Target, a PilZ domain-containing protein from Mesorhizobium: MATFPHVERRLHSREFVLKEATIVTGDASIRCSIRNQHEHGAELRVGSQVELPDRFTLIVPDDDAVYRAVVRWRRNERVGVQVFSNSMKG

Starting nanobody, numbered sequentially along its chain: QVQLQESGGGLVQPGGSLRLSCAASGFAVIKHLMYWVRQAPEKGLEWVSTIVRNSGNTYYKESVKGRFTVSRDNAKNTLYLQMNSLKPEDAAQYYCATDKDEGSRGPFDYRGQGTQVTVSS

A model of the two together, with the target as the first chain:
Amino acid sequence: MATFPHVERRLHSREFVLKEATIVTGDASIRCSIRNQHEHGAELRVGSQVELPDRFTLIVPDDDAVYRAVVRWRRNERVGVQVFSNSMKG
Amino acid sequence: QVQLQESGGGLVQPGGSLRLSCAASGFAVIKHLMYWVRQAPEKGLEWVSTIVRNSGNTYYKESVKGRFTVSRDNAKNTLYLQMNSLKPEDAAQYYCATDKDEGSRGPFDYRGQGTQVTVSS
Repeated sequence: MATFPHVERRLHSREFVLKEATIVTGDASIRCSIRNQHEHGAELRVGSQVELPDRFTLIVPDDDAVYRAVVRWRRNERVGVQVFSNSMKG
Repeated sequence: QVQLQESGGGLVQPGGSLRLSCAASGFAVIKHLMYWVRQAPEKGLEWVSTIVRNSGNTYYKESVKGRFTVSRDNAKNTLYLQMNSLKPEDAAQYYCATDKDEGSRGPFDYRGQGTQVTVSS
């Protein structure tokens, strides 16, 4: 029986499972991945040459959800956003 | 100025099909990010589908993939939602919507009055 020295913890929306998402600004669709997600925010990984506005729509099909995202910080290919599920409750 | 008018709703049996239309005026649908959203009783607005301006790339919520198809007709300035294999959980008031300000505000800033889809045996 092969075992690995891994933390045996429940997997939820943790960074073990990469989520694909799409950033939509009025003109463009930009693929990204969600690296870290919690109730009010997320860290996105976006291509290095991608121009992002301060606010955009984030489509996350695996969550069956669309979020309003507001940029909180930018660092290389990583973007920290605050997310709002405005009136999209259901 | 900007107006959206949904139509094509109705009563269908489970497994049935409907095609919804959204006639737009005051802007060209091809030049804007367009959405279909729906609202069931006692629920908030639920995103259903998106078609991106110009490119026409489409996105769907998971539960409708393969059953729903969003499209547009530029000559008629109209957005469509073809709904096949309808399920009771698809019953809702359906709205088309647009994001006027490049995602700086809510994704559903403008929408029409909606059209009712009812699914019953």

Every structure and binding outcome described here is computationally predicted, not measured.

## Positions 33 and 105

Problem: What do L33H in the binder's CDR1 and R105Q in its CDR3 do together?

Solution: Predicted affinity holds steady, so the starting design remains the reference, the best so far. His33 rests against target Val24 as leucine does. Gln105 only grazes target Phe84 and Ser85, much as arginine grazes target Arg68. Binder Leu45 gains a backbone hydrogen bond with target Met88.

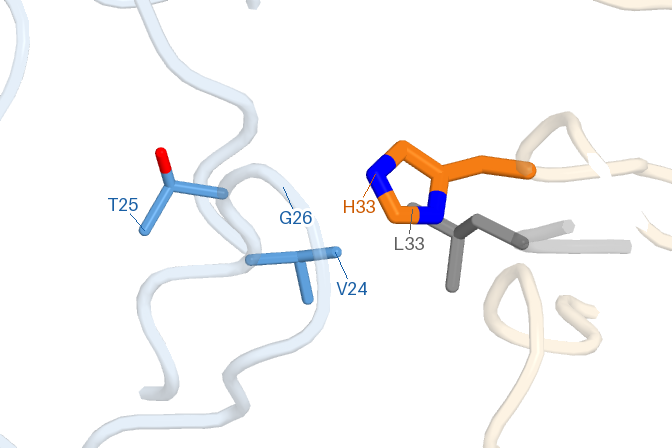
L33H beside target Val24, with the old side chain gray, the new one orange and target residues blue. Dashes in these pictures mark polar contacts in a single prediction; only those that persist from model to model count as bonds in the text.

## Leucine at 59

Problem: How does Y59L in CDR2 affect binding?

Solution: Predicted affinity falls. Binder Tyr59 lies against target Thr22 and Ile59, whereas the variant cannot be placed reliably. Hydrophobicity alone seems not to replace the ring.

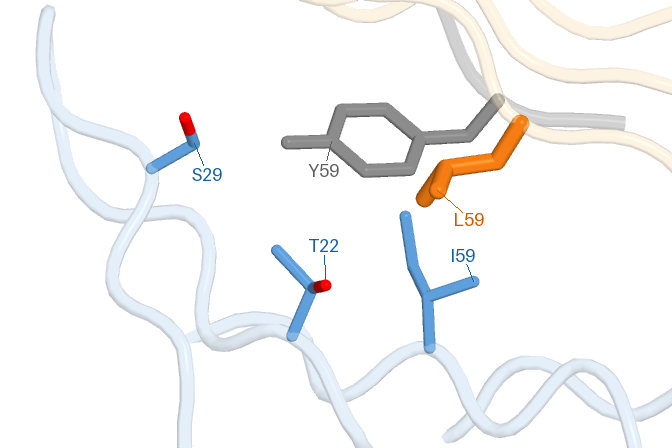
Y59L with target Thr22, Ser29 and Ile59.

## Threonine at 59

Problem: What about Y59T?

Solution: The modelled interaction gets weaker, and the binding geometry is uncertain. Threonine keeps a hydroxyl but is probably too short to span target Thr22 and Ile59.

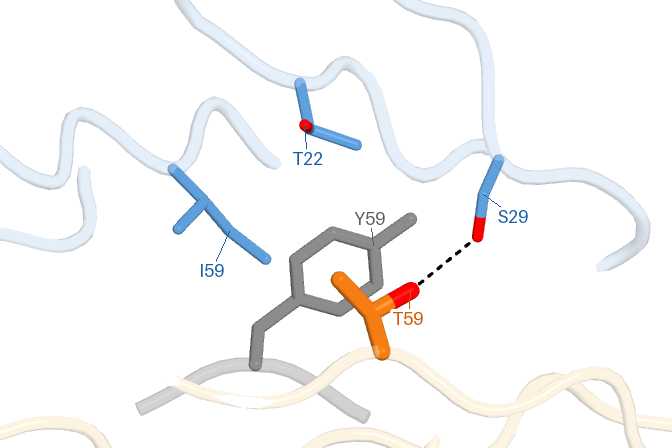
Y59T near target Thr22, Ser29 and Ile59.

## Tyrosine at 33

Problem: What follows from L33Y in CDR1?

Solution: This mutation is expected to reduce affinity. Leucine sits against target Val24, but tyrosine yields no dependable complex. Since histidine is tolerated alongside R105Q, the larger tyrosine may exceed the available space.

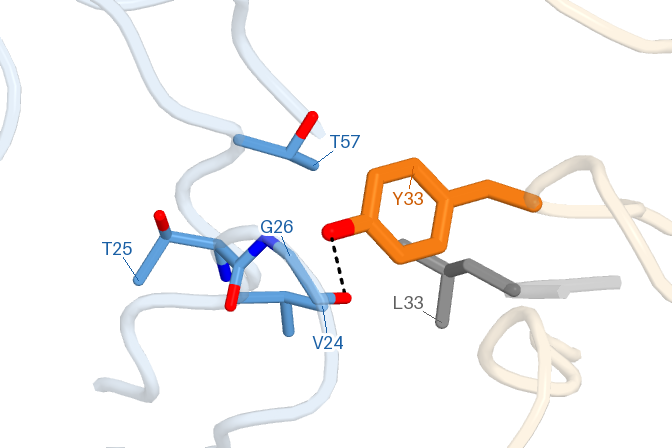
L33Y with target Val24 and Thr57.

## Tryptophan at 107

Problem: How does P107W in CDR3 fare?

Solution: It is predicted to diminish binding. Proline contacts target Val66, while the variant's placement is uncertain. The broad, rigid indole may fit poorly here.

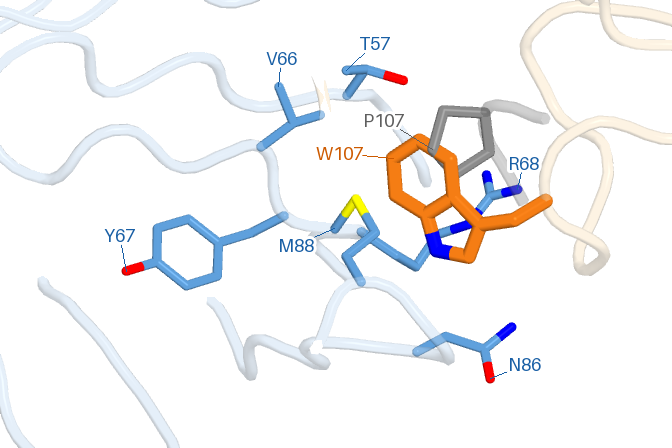
P107W overlaid near target Val66, Tyr67 and Arg68.

## Valine at 105

Problem: What does R105V do in CDR3?

Solution: Predicted affinity rises, and this variant becomes the reference. Arginine merely brushes target Arg68, whereas valine packs against target Phe84. A compact nonpolar group probably suits that aromatic ring better than arginine or glutamine does.

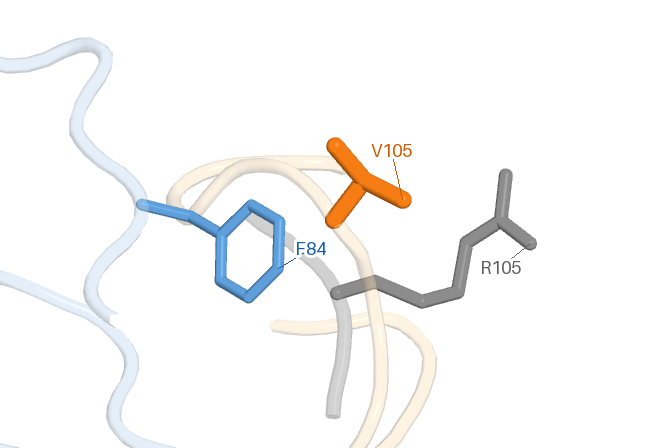
R105V in an overlay beside target Phe84.

## Aspartate at 35

Problem: What is the effect of Y35D in CDR1?

Solution: Predicted affinity falls sharply. Tyrosine leans on target Val66, and with aspartate no reliable arrangement emerges. A short, charged group is probably costly to bury against valine.

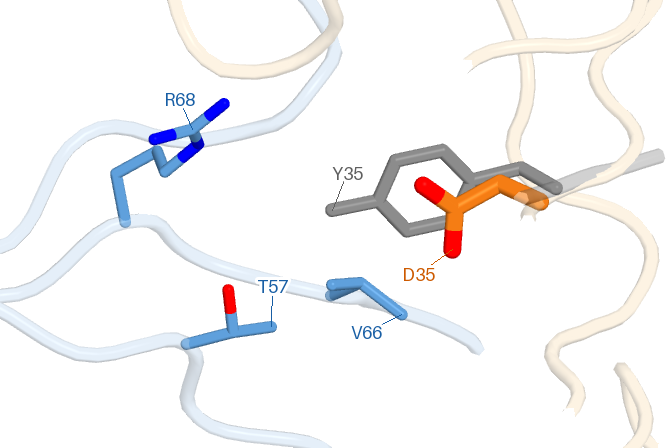
Y35D with target Thr57, Val66 and Arg68.

## Positions 52 and 59

Problem: What happens when CDR2 carries both V52W and Y59T?

Solution: The modelled interaction gets much weaker, with no trustworthy placement. In the reference, Val52 meets target Val24, while Tyr59 covers target Thr22 and Ile59 and hydrogen-bonds to Ser29. Y59T alone is unfavorable in the starting design; tryptophan may add crowding, but its share is not isolated.

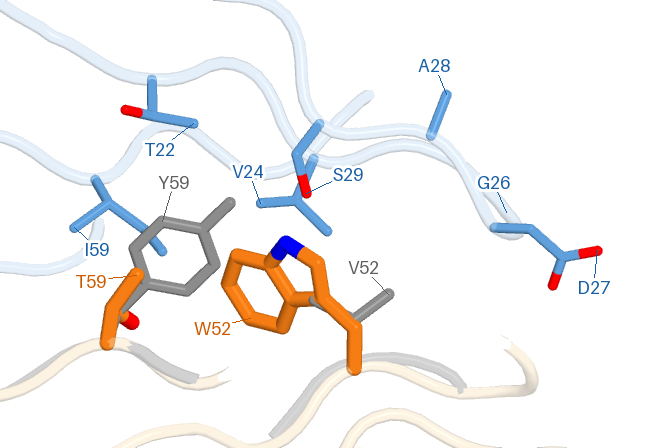
V52W and Y59T overlaid near target Thr22, Val24, Ser29 and Ile59.

## Leucine at 53

Problem: Does R53L in CDR2 alter binding?

Solution: Predicted affinity is essentially unchanged, and Arg53 stays. Arginine touches target Gly26 and hydrogen-bonds to its backbone, whereas leucine lies against target Gly26 and Asp27. Binder Tyr59 also loses its bond to target Ser29. The new packing may offset the lost bonds.

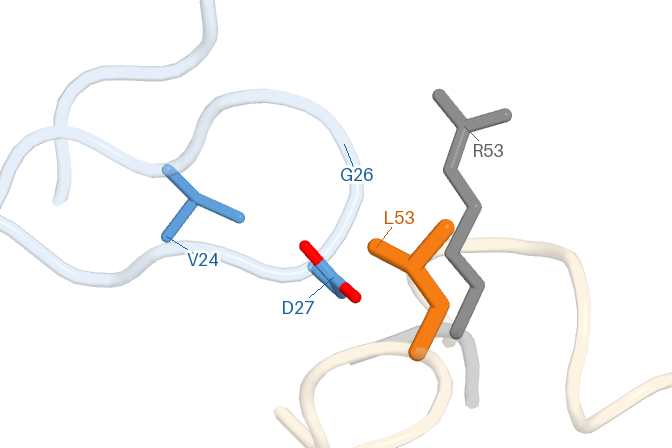
R53L beside target Gly26 and Asp27.

## Positions 103 and 107

Problem: What comes of pairing G103Y with P107M in CDR3?

Solution: The pair is predicted to boost binding, and both mutations enter the reference. Tyr103 only skims target Arg55, as glycine does. Position 107 goes from contacting target Arg68 and Ser85 to lying along Val66, Tyr67 and Arg68. Flexible methionine plausibly follows this strand well, but neither mutation can be credited alone.

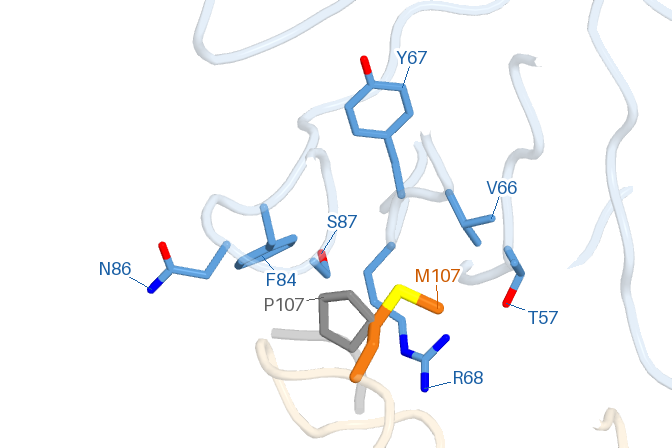
P107M with target Val66, Tyr67 and Arg68.

## Serine at 107

Problem: How does M107S in CDR3 compare?

Solution: It is expected to reduce affinity greatly. Methionine covers target Val66 through Arg68, while the serine variant has no dependable placement. A small polar side chain probably leaves that surface uncovered.

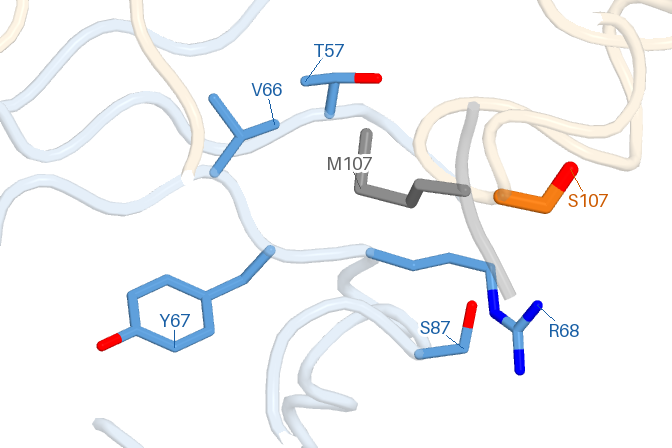
M107S near target Val66, Tyr67 and Arg68.

## Isoleucine at 50

Problem: What does T50I in CDR2 do?

Solution: The modelled interaction is about as strong as before, so Thr50 stays. Isoleucine keeps the contact with target Ile59 and adds Val66. Binder Trp47 gains a hydrogen bond to the backbone of target Asp64. One like-charge pairing (binder Glu62, target Asp62) gives way to another (binder Glu46, target Asp64). The extra contacts bring no evident net benefit.

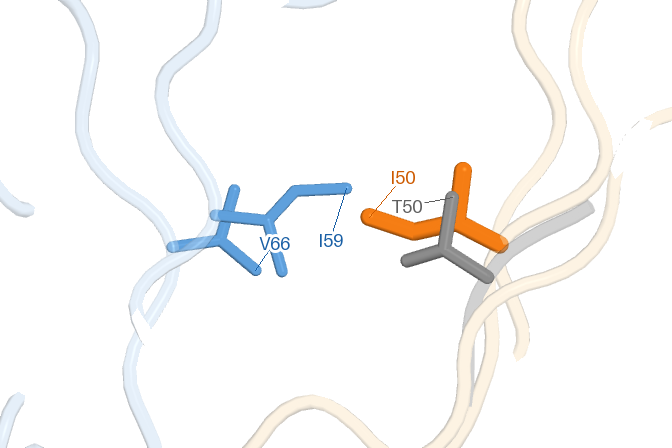
T50I with target Ile59 and Val66.

## Serine at 99

Problem: What results from D99S in CDR3?

Solution: Predicted affinity falls steeply. Aspartate forms a salt bridge with target Arg68, while serine makes no lasting target contact. A new hydrogen bond from binder Tyr35 to target Thr57 does not compensate, suggesting that the charge pair is important.

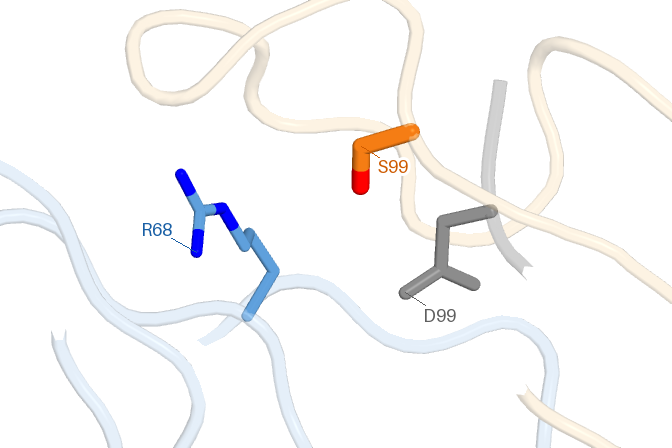
D99S beside target Arg68.

## Phenylalanine at 55

Problem: How does the binder respond to S55F in CDR2?

Solution: Predicted affinity stays level, and the reference is unchanged. Both side chains hardly reach target Asp27, suggesting a peripheral position. Binder Asn57 and Tyr59 lose their hydrogen bonds to target Ser29 without apparent cost.

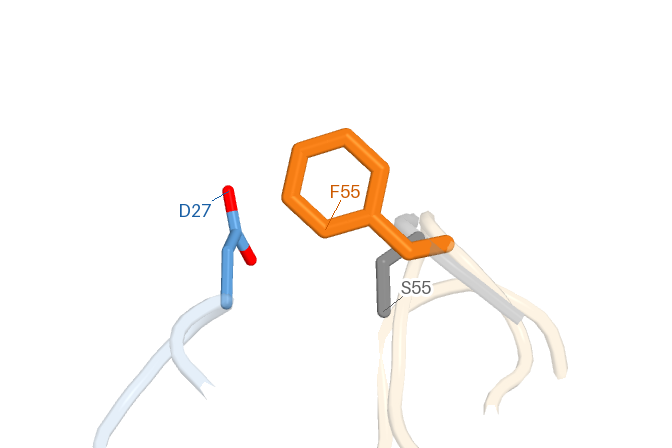
S55F near target Asp27.

## Arginine at 106

Problem: What is the effect of G106R in CDR3?

Solution: It is expected to enhance affinity and joins the reference. Glycine scarcely contacts target Arg68, whereas Arg106 hydrogen-bonds to it through the binder's backbone. Binder Leu45 also gains packing against target Ser87. The benefit may come from restraining the loop rather than from the added charge.

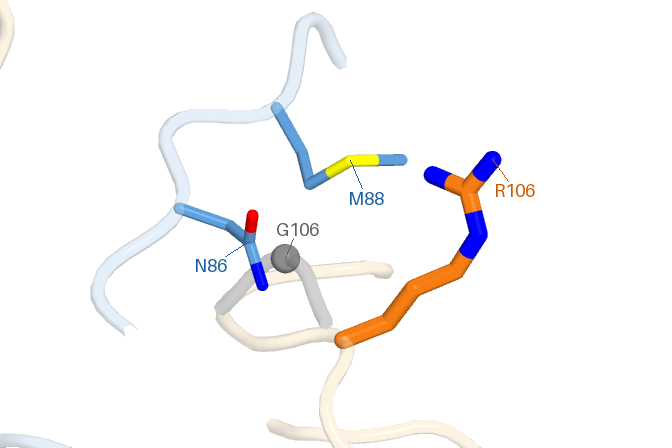
G106R with target Asn86 and Met88.

## Isoleucine at 107

Problem: What happens with M107I in CDR3?

Solution: The modelled interaction gets weaker. Isoleucine still meets target Val66 and Arg68 but loses Tyr67, and binder Leu45 loses its packing with target Ser87. Contacts with target Asn86, including a backbone hydrogen bond, and a bond from binder Arg53 to target Gly26 do not compensate. Methionine's longer, unbranched chain seems the better fit.

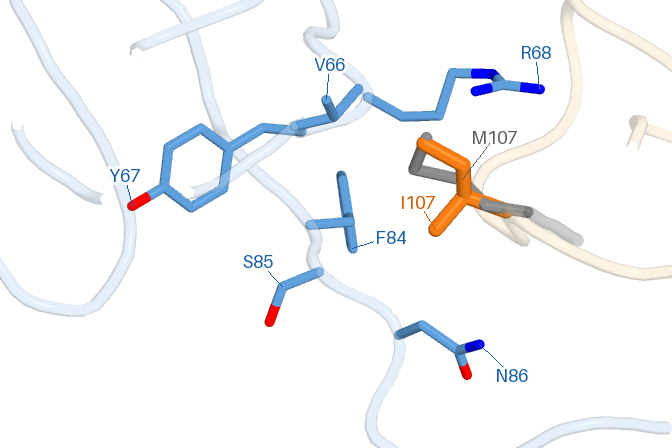
M107I among target Val66, Tyr67, Arg68 and Asn86.

## Arginine at 102

Problem: How does the charge reversal E102R in CDR3 fare?

Solution: It is predicted to diminish binding markedly. The backbone hydrogen bond to target Arg68 survives, but glutamate's bond to the backbone of target Gly26 disappears, as does binder Leu45's packing with target Ser87. Arginine's side chain cannot accept hydrogen bonds, and target Arg68 may repel it.

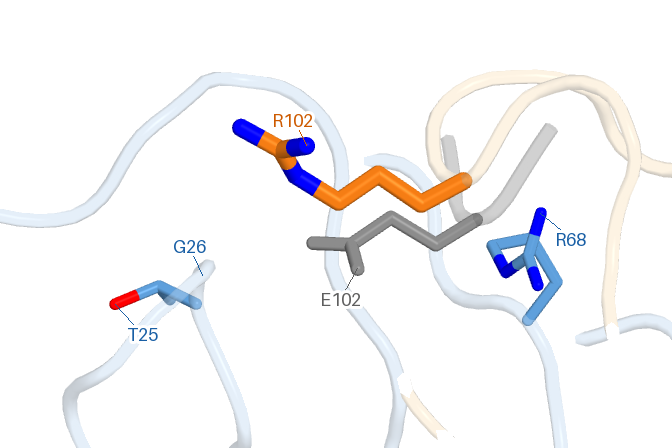
E102R with target Thr25, Gly26 and Arg68.

## What this target wants

The best design carries G103Y, R105V, G106R and M107 from P107M, and its modelled interaction is far stronger than the starting design's: QVQLQESGGGLVQPGGSLRLSCAASGFAVIKHLMYWVRQAPEKGLEWVSTIVRNSGNTYYKESVKGRFTVSRDNAKNTLYLQMNSLKPEDAAQYYCATDKDEYSVRMFDYRGQGTQVTVSS

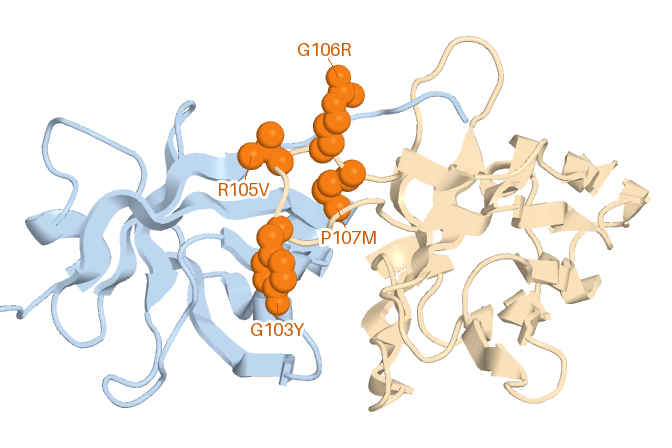
The final complex, with the target pale blue, the binder pale orange and side chains that differ from the start as orange spheres.

The predictions favor a CDR3 organized around target Arg68, with a salt bridge from binder Asp99 and backbone hydrogen bonds from positions 101, 102, 104 and 106. They prefer glutamate at 102, reaching target Gly26, and arginine over glycine at 106. Nonpolar packing completes the loop: compact Val105 on target Phe84, and flexible Met107 along target Val66 to Arg68. In the final model Tyr103 engages target Thr25 and Arg55, though its separate contribution is untested.

Elsewhere, the models favor tyrosines at binder positions 35 and 59, against target Val66 and Ile59 respectively, and moderately sized side chains at 33 and perhaps 52, against target Val24. The binder's framework adds packing from Leu45 and Trp47 and a salt bridge from Lys61 to target Asp64, none probed by mutation. Positions 50, 53 and 55 tolerate the substitutions tried.

The predictions argue against removing the acid at 99, reversing the charge at 102, trading the rings at 35 and 59 for smaller groups, putting tyrosine at 33, or using serine, isoleucine or tryptophan at 107.